# Shaping a minibinder for a helix-turn-helix protein

The target is a DNA-binding helix-turn-helix protein from Erysipelotrichales.

Target sequence: MESNKSTRIRPIPYDKEDKELLKEMGKKINRLRVEKNLTQNELANMAGVHKNFICIIENGVQNPSLLSLYHIIRVLDTSLYEFFGGIYGK

Starting binder sequence: MSEKQEKYFKAFEEEFKKRGFSSSEALLLILDALQGKNGKIVREFFPGVPVSEEFVEAFLKFLDRWLEKQ

Predicted structure:
Amino acid sequence: MESNKSTRIRPIPYDKEDKELLKEMGKKINRLRVEKNLTQNELANMAGVHKNFICIIENGVQNPSLLSLYHIIRVLDTSLYEFFGGIYGK
Amino acid sequence: MSEKQEKYFKAFEEEFKKRGFSSSEALLLILDALQGKNGKIVREFFPGVPVSEEFVEAFLKFLDRWLEKQ
């Protein structure tokens, strides 16, 4: 039995604070990649994303889908829990 | 796994199955919870559930498990 579409939540646009977090995400991806001695191309190939995508994400220009982000951070040997654990200022 | 964490996981799974998984909604939920914005998006998905560190921990762990199976 399908739920009707009145139960779906419409996406809310990313606000300024969300964009700042996306920049922090990109900085963390850059740091982890450099720590593993991977080029942006190597990371993109291993994660199955287009070569320009890593550059765009690291500079905070555009947000990834959660699935693409997950594949990237798994190549970097981390998890969503570990990856986001440091970003919100713990 | 604690009894509270089990309740969180069940609620997350039920809501995602009911609405269909949306990678953009999941990321917005993470960002909403991380910034402590009173969880407007979190409240729409999970009414009556406060946005807390326990919520964030459970949600991120849930997503790791969910995505590992994709």

All structures and effects described here come from computation, not from experiment.

## Around the target's Leu66 and Tyr14

Q: Round 1 changes binder Phe21 to Glu and Leu63 to Val. Both original residues rest on target Leu66, and Leu63 also meets target Leu80. Is this predicted to strengthen or weaken binding?

A: To weaken it greatly, so the starting design remains the current lead. No reliable bound arrangement emerges. Adding charge and trimming a side chain may both undermine a hydrophobic patch, but their effects cannot be separated.

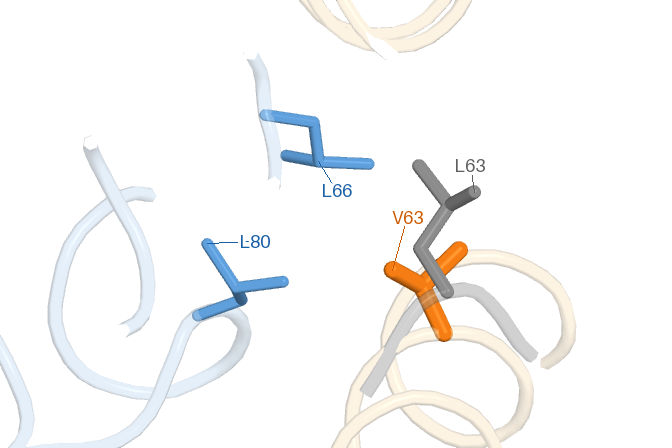
Binder Leu63 to Val, with the old side chain in gray, the new one in orange, and target Leu66 and Leu80 in blue. Only one of the repeated predictions is pictured each time, with dashes for its possible hydrogen bonds; the text follows the consensus of the predictions, so the two can differ.

Q: Binder Glu25 grazes target Ile9, while Leu31 sits against target Tyr14, Asp18 and Leu21. Following Glu25 to Phe and Leu31 to Gln, how does the binder compare with the current lead?

A: It is predicted to bind comparably, and neither change is kept. Phe25 meets target Arg8, while Gln31 retains target Leu21 and hydrogen-bonds to Asn63. The new contacts may offset those lost.

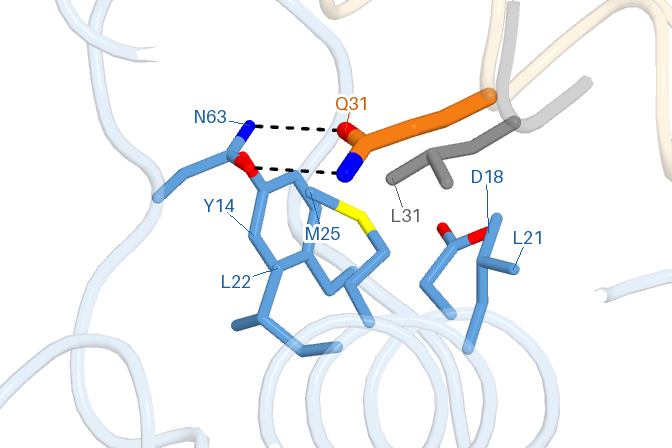
Binder Leu31 to Gln among target Tyr14, Asp18, Leu21 and Asn63.

Q: Binder Leu31 again starts against target Tyr14, Asp18 and Leu21, and Glu57 lies on target Tyr81. Would Leu31 to Phe with Glu57 to Met be a gain or a loss?

A: Neither one, by prediction, so the lead stands. Phe31 touches target Tyr14, Leu22, Met25 and Phe84, and Met57 spans target Tyr81, Gly85 and Tyr88. Reaching more hydrophobic surface brings no evident reward here.

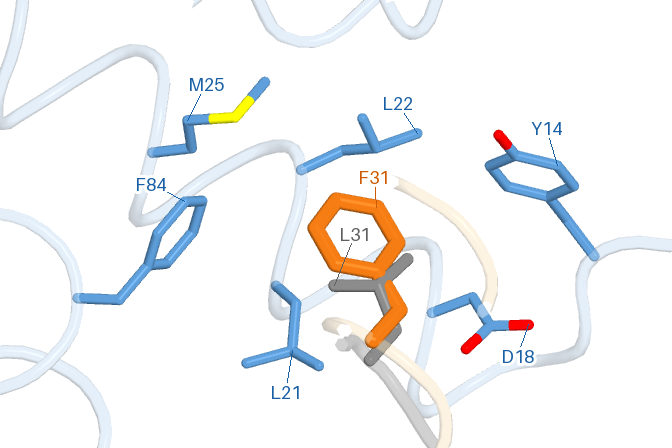
Binder Leu31 to Phe among target Tyr14, Leu22, Met25 and Phe84.

## The target's Tyr81 patch and the backbone at Leu66

Q: Leu60, on the binder's fourth helix, nestles against target Leu80, Tyr81 and Phe84. So, Leu60 to Phe: good idea or bad idea?

A: Bad idea; predicted binding drops sharply, and Leu stays. The binder no longer has a convincing placement on the target. Since Phe is also hydrophobic, its larger, rigid ring is the likely problem.

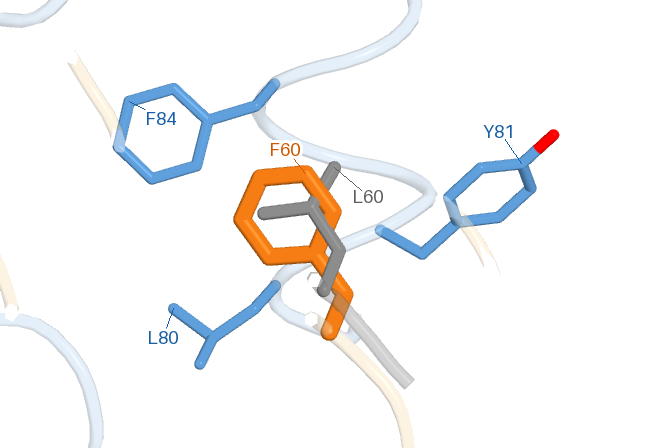
Binder Leu60 to Phe beside target Leu80, Tyr81 and Phe84.

Q: Binder Ser23 hydrogen-bonds to the backbone of target Leu66 and Leu67, and Phe45 leans on target Ile9. Are Ser23 to Asn and Phe45 to Tyr predicted to strengthen or weaken binding?

A: To strengthen it, and both enter the current lead. Asn23 makes a backbone-to-backbone hydrogen bond with target Leu66, which binder Leu27 now touches too. Tyr45 has no lasting target contact. The second helix may settle better, though neither change can take the credit alone.

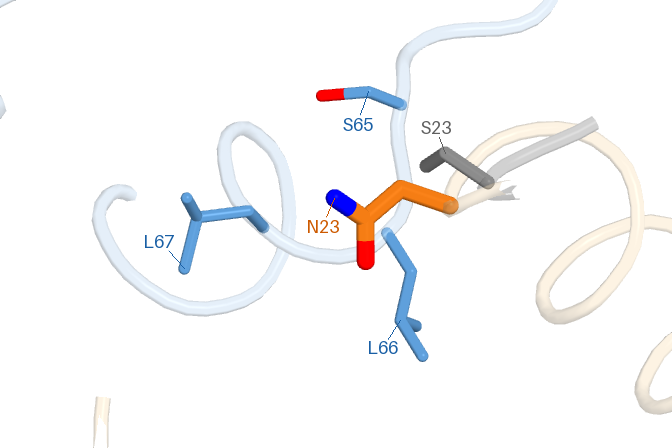
Binder Ser23 to Asn beside target Ser65, Leu66 and Leu67.

Q: Binder loop residue Val51 brushes target Tyr88, and Leu60 meets target Leu80, Tyr81 and Phe84. Following Val51 to Tyr and Leu60 to Ile, how does the binder compare with the lead?

A: It is predicted to bind far worse, and both changes are dropped. Tyr51 finds no stable partner, Ile60 loses target Phe84, and binder Glu53 and Val56 come off target Tyr88. Together with round 4, this suggests that position 60 needs leucine's particular shape, although Tyr51 may share the blame.

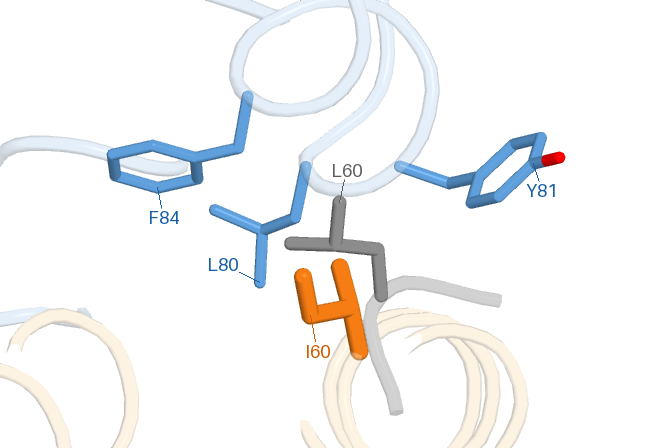
Binder Leu60 to Ile beside target Leu80, Tyr81 and Phe84.

## Along the binder's second helix

Q: Binder Leu27 touches target Asn63, Pro64 and Leu66, and Leu28 rests on target Tyr14. Binder Gln35 meets target Glu17 and hydrogen-bonds to Asp18. Would Leu27 to Met, Leu28 to Asp and Gln35 to Lys be a gain or a loss?

A: A predicted gain, and all three join the lead. Met27 reaches target Met25, Leu66 and Leu69. Asp28 hydrogen-bonds to target Tyr14 and Asn63 while touching Ile9 and Arg10. Lys35 forms salt bridges with target Asp15 and Asp18. Each plausibly suits its surroundings: a flexible nonpolar chain among hydrophobic residues, an acceptor near hydrogen-bond donors, and a positive charge by an acidic patch. Their individual shares are unknown.

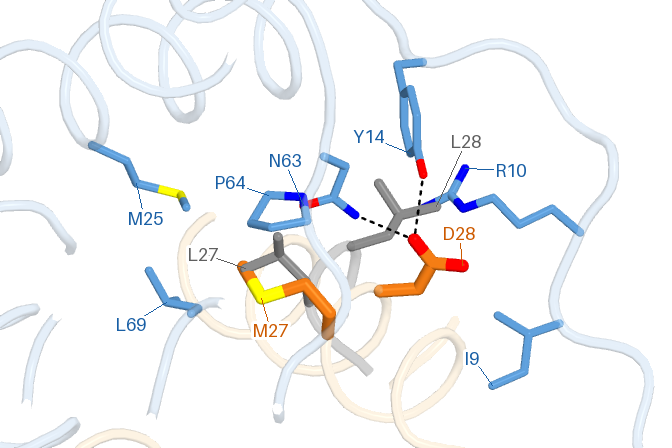
Binder Leu27 to Met and Leu28 to Asp among target Arg10, Tyr14, Met25, Asn63 and Leu69.

Q: Binder Glu25 now lies on target Ile9, and Leu63 on target Leu66. Glu25 to Asp plus Leu63 to Phe: good idea or bad idea?

A: Neither, really. Predicted binding holds steady, and the lead is unchanged. Both replacements keep the same partners, suggesting that position 63 has room for a ring.

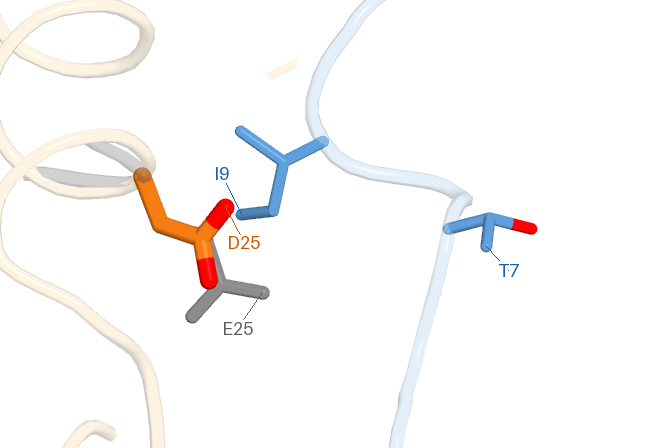
Binder Glu25 to Asp beside target Thr7 and Ile9.

Q: Binder Leu34 sits among target Leu21, Phe84 and Tyr88, while Ile41 touches target Ile9 and Glu53 touches target Tyr88. Are Leu34 to Asn, Ile41 to Leu and Glu53 to Lys predicted to strengthen or weaken binding?

A: To weaken it, so none is kept. Asn34 gains a hydrogen bond to the backbone of target Gly89 but loses Phe84. Binder Leu41 and Lys53 make no persistent contact. A polar amide may be a poor substitute in this hydrophobic cluster, though the other changes could also matter.

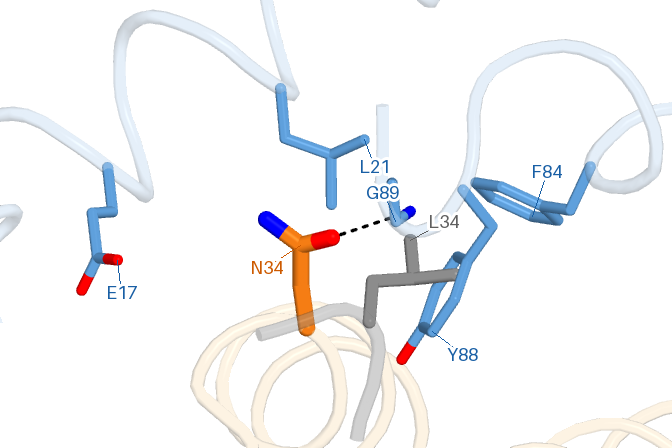
Binder Leu34 to Asn among target Leu21, Phe84, Tyr88 and Gly89.

Q: Binder Met27 lies against target Met25, Leu66 and Leu69. Following Met27 to Arg, how does the binder compare with the lead?

A: It is predicted to bind worse, so Met stays. Arg27 touches target Asn63 and Ser65 instead, hydrogen-bonding to the Asn63 backbone. That bond probably cannot repay the lost hydrophobic packing.

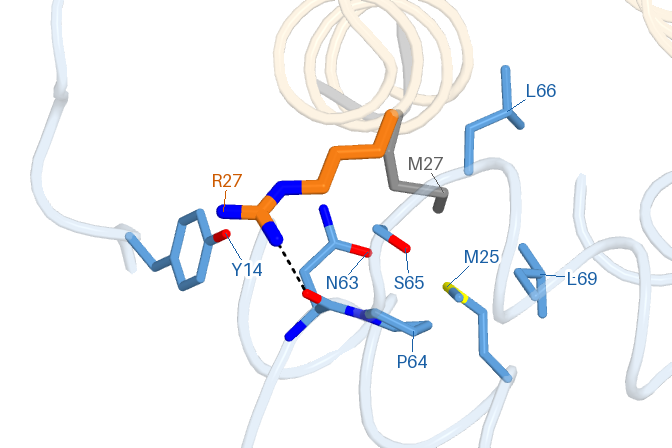
Binder Met27 to Arg among target Met25, Asn63, Ser65, Leu66 and Leu69.

Q: Binder Lys35 pairs with target Asp15 and Asp18 and touches Glu17, while Leu63 meets target Leu66. Would Lys35 to Arg with Leu63 to Thr be a gain or a loss?

A: A predicted loss, and both are discarded. Arg35 adds a salt bridge to target Glu17 but comes close to the target's positive Arg10. Thr63 touches target Leu66 and Leu80. Charge repulsion, a polar group among leucines, or both could be responsible.

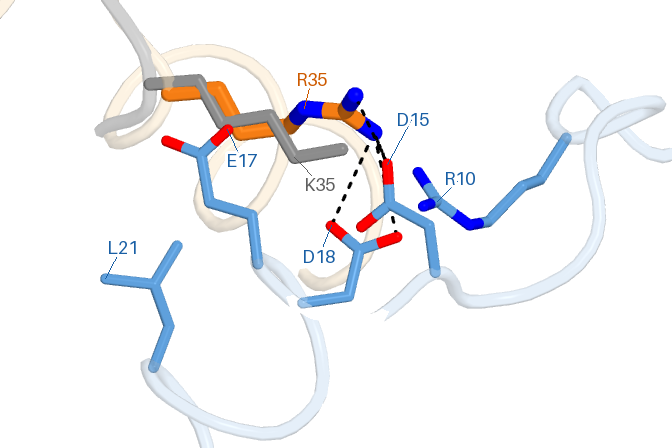
Binder Lys35 to Arg among target Arg10, Asp15, Glu17 and Asp18.

## From the target's Leu66 across to Tyr88

Q: Binder Asn23 shares a backbone hydrogen bond with target Leu66 and touches Leu67. Binder Glu57 rests on target Tyr81 and hydrogen-bonds to Tyr88. Asn23 to Ser and Glu57 to His: good idea or bad idea?

A: Neither; modelled binding is about level, and the lead stays. Ser23 hydrogen-bonds to the backbone of target Leu66 and Leu67, while His57 keeps only target Tyr81. Binder Asp28 loses its bond to target Tyr14. Ser and Asn both seem acceptable, which cautions against crediting round 5 to Asn alone.

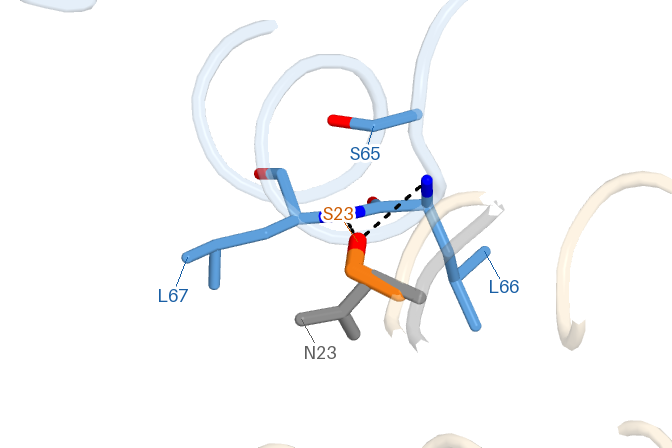
Binder Asn23 to Ser beside target Ser65, Leu66 and Leu67.

Q: Binder Glu53 leans on target Tyr88. Is Glu53 to Asp predicted to strengthen or weaken binding?

A: Neither; predicted binding stays about the same, and Glu remains. The shorter Asp has no consistent hold on the target, so this contact appears dispensable.

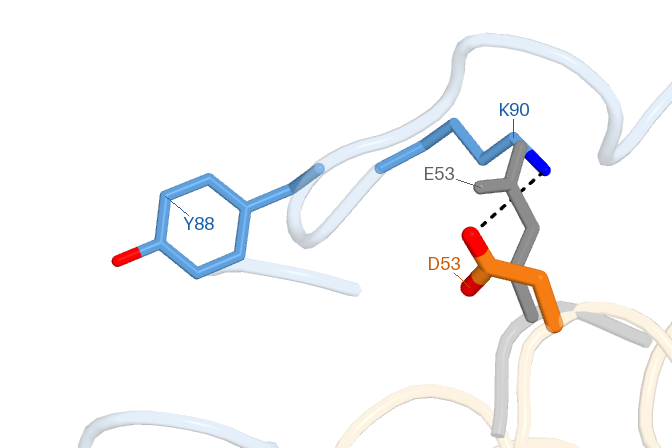
Binder Glu53 to Asp beside target Tyr88 and Lys90.

Q: Binder Arg19 skims target Lys5, Ser6 and Thr7, Arg43 has no regular target partner, and Glu57 engages target Tyr81 and Tyr88. Following Arg19 to Glu, Arg43 to Lys and Glu57 to Phe, how does the binder compare with the lead?

A: It is predicted to bind worse, and all three are dropped. Phe57 covers target Tyr81, Gly85 and Tyr88, while neither Glu19 nor Lys43 holds a contact. Binder Glu25 and Leu29 lose target Ile9, and Ile30 loses target Leu66. Those losses may contribute, but the contacts single out no one change.

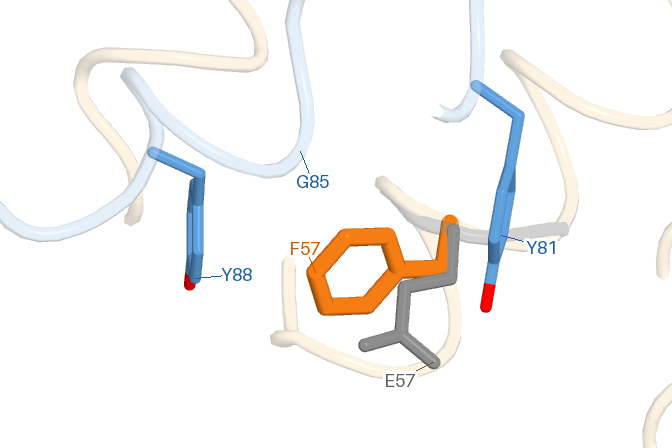
Binder Glu57 to Phe beside target Tyr81, Gly85 and Tyr88.

Q: Binder Ile30 contacts target Leu66 and Phe84. Would Ile30 to Val be a gain or a loss?

A: A predicted gain, and Val30 joins the lead. It keeps both partners, while binder Met27 adds target Ser65 and binder Trp66 leaves target Leu66. The smaller side chain may fit more comfortably, but the contacts offer no clear explanation.

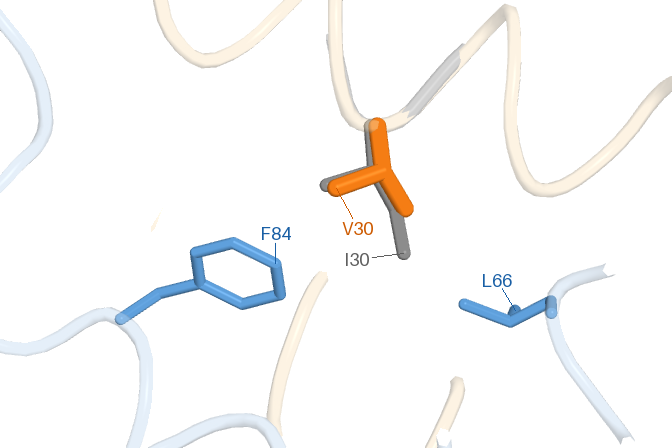
Binder Ile30 to Val beside target Leu66 and Phe84.

Q: Binder Asp64 touches target Ser79 and Leu80 and hydrogen-bonds to the backbone of Leu80 and Tyr81. Asp64 to Tyr: good idea or bad idea?

A: Bad idea; predicted binding falls, so Asp stays. Tyr64 touches target Tyr70, Ser79 and Leu80, but the hydrogen bonds vanish. Asp probably caps the exposed backbone NH groups at the start of that target helix, a job an aromatic ring cannot do.

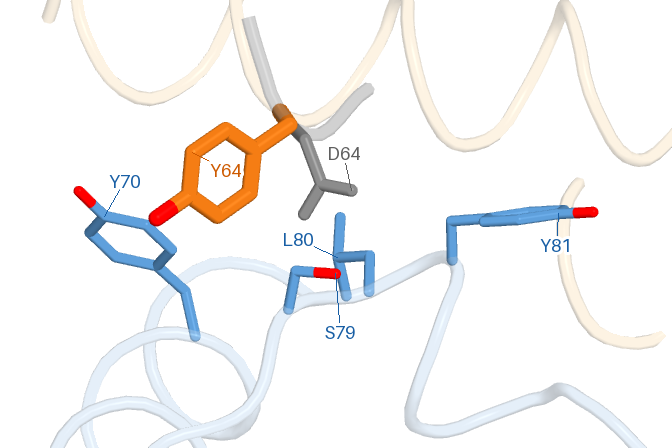
Binder Asp64 to Tyr among target Tyr70, Ser79, Leu80 and Tyr81.

## The whole interface

The best design carries Ser23 to Asn, Leu27 to Met, Leu28 to Asp, Ile30 to Val, Gln35 to Lys and Phe45 to Tyr. It is predicted to bind far better than the start, with a confidently modelled interface.

Final binder sequence: MSEKQEKYFKAFEEEFKKRGFSNSEAMDLVLDALKGKNGKIVREYFPGVPVSEEFVEAFLKFLDRWLEKQ

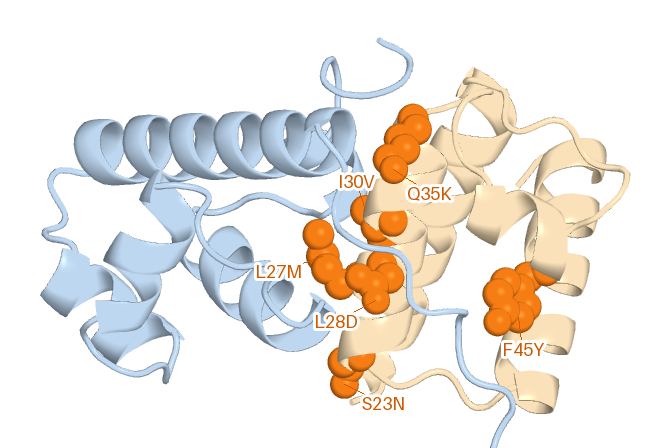
The final complex, with the target in pale blue, the binder in pale orange, and side chains that differ from the start as orange spheres.

The predictions favor a well-fitted hydrophobic core on the binder's second and fourth helices. Met27 reaches target Met25, Leu66 and Leu69, and the small Val30 bridges target Leu66 and Phe84. Leu34 covers target Leu21, Phe84 and Tyr88, and Leu60 fits against target Leu80, Tyr81 and Phe84.

Around that core, they favor polar residues with specific partners: Asp64 for the target backbone at Leu80 and Tyr81, and Ser or Asn at 23 for the target backbone at Leu66. Asp28 near target Tyr14 and Asn63, and Lys35 near target Asp15 and Asp18, are favored as a group with Met27. Binder positions 25, 31, 53 and 57 tolerate some substitutions without benefit.

The predictions argue most directly against Phe at 60, Arg at 27 and Tyr at 64. Rounds with several changes also cast doubt on Ile at 60, Glu at 21, Asn at 34, Arg at 35, and Val or Thr at 63. On this target, matching local shape and chemistry appears to count for more than adding bulk or contacts.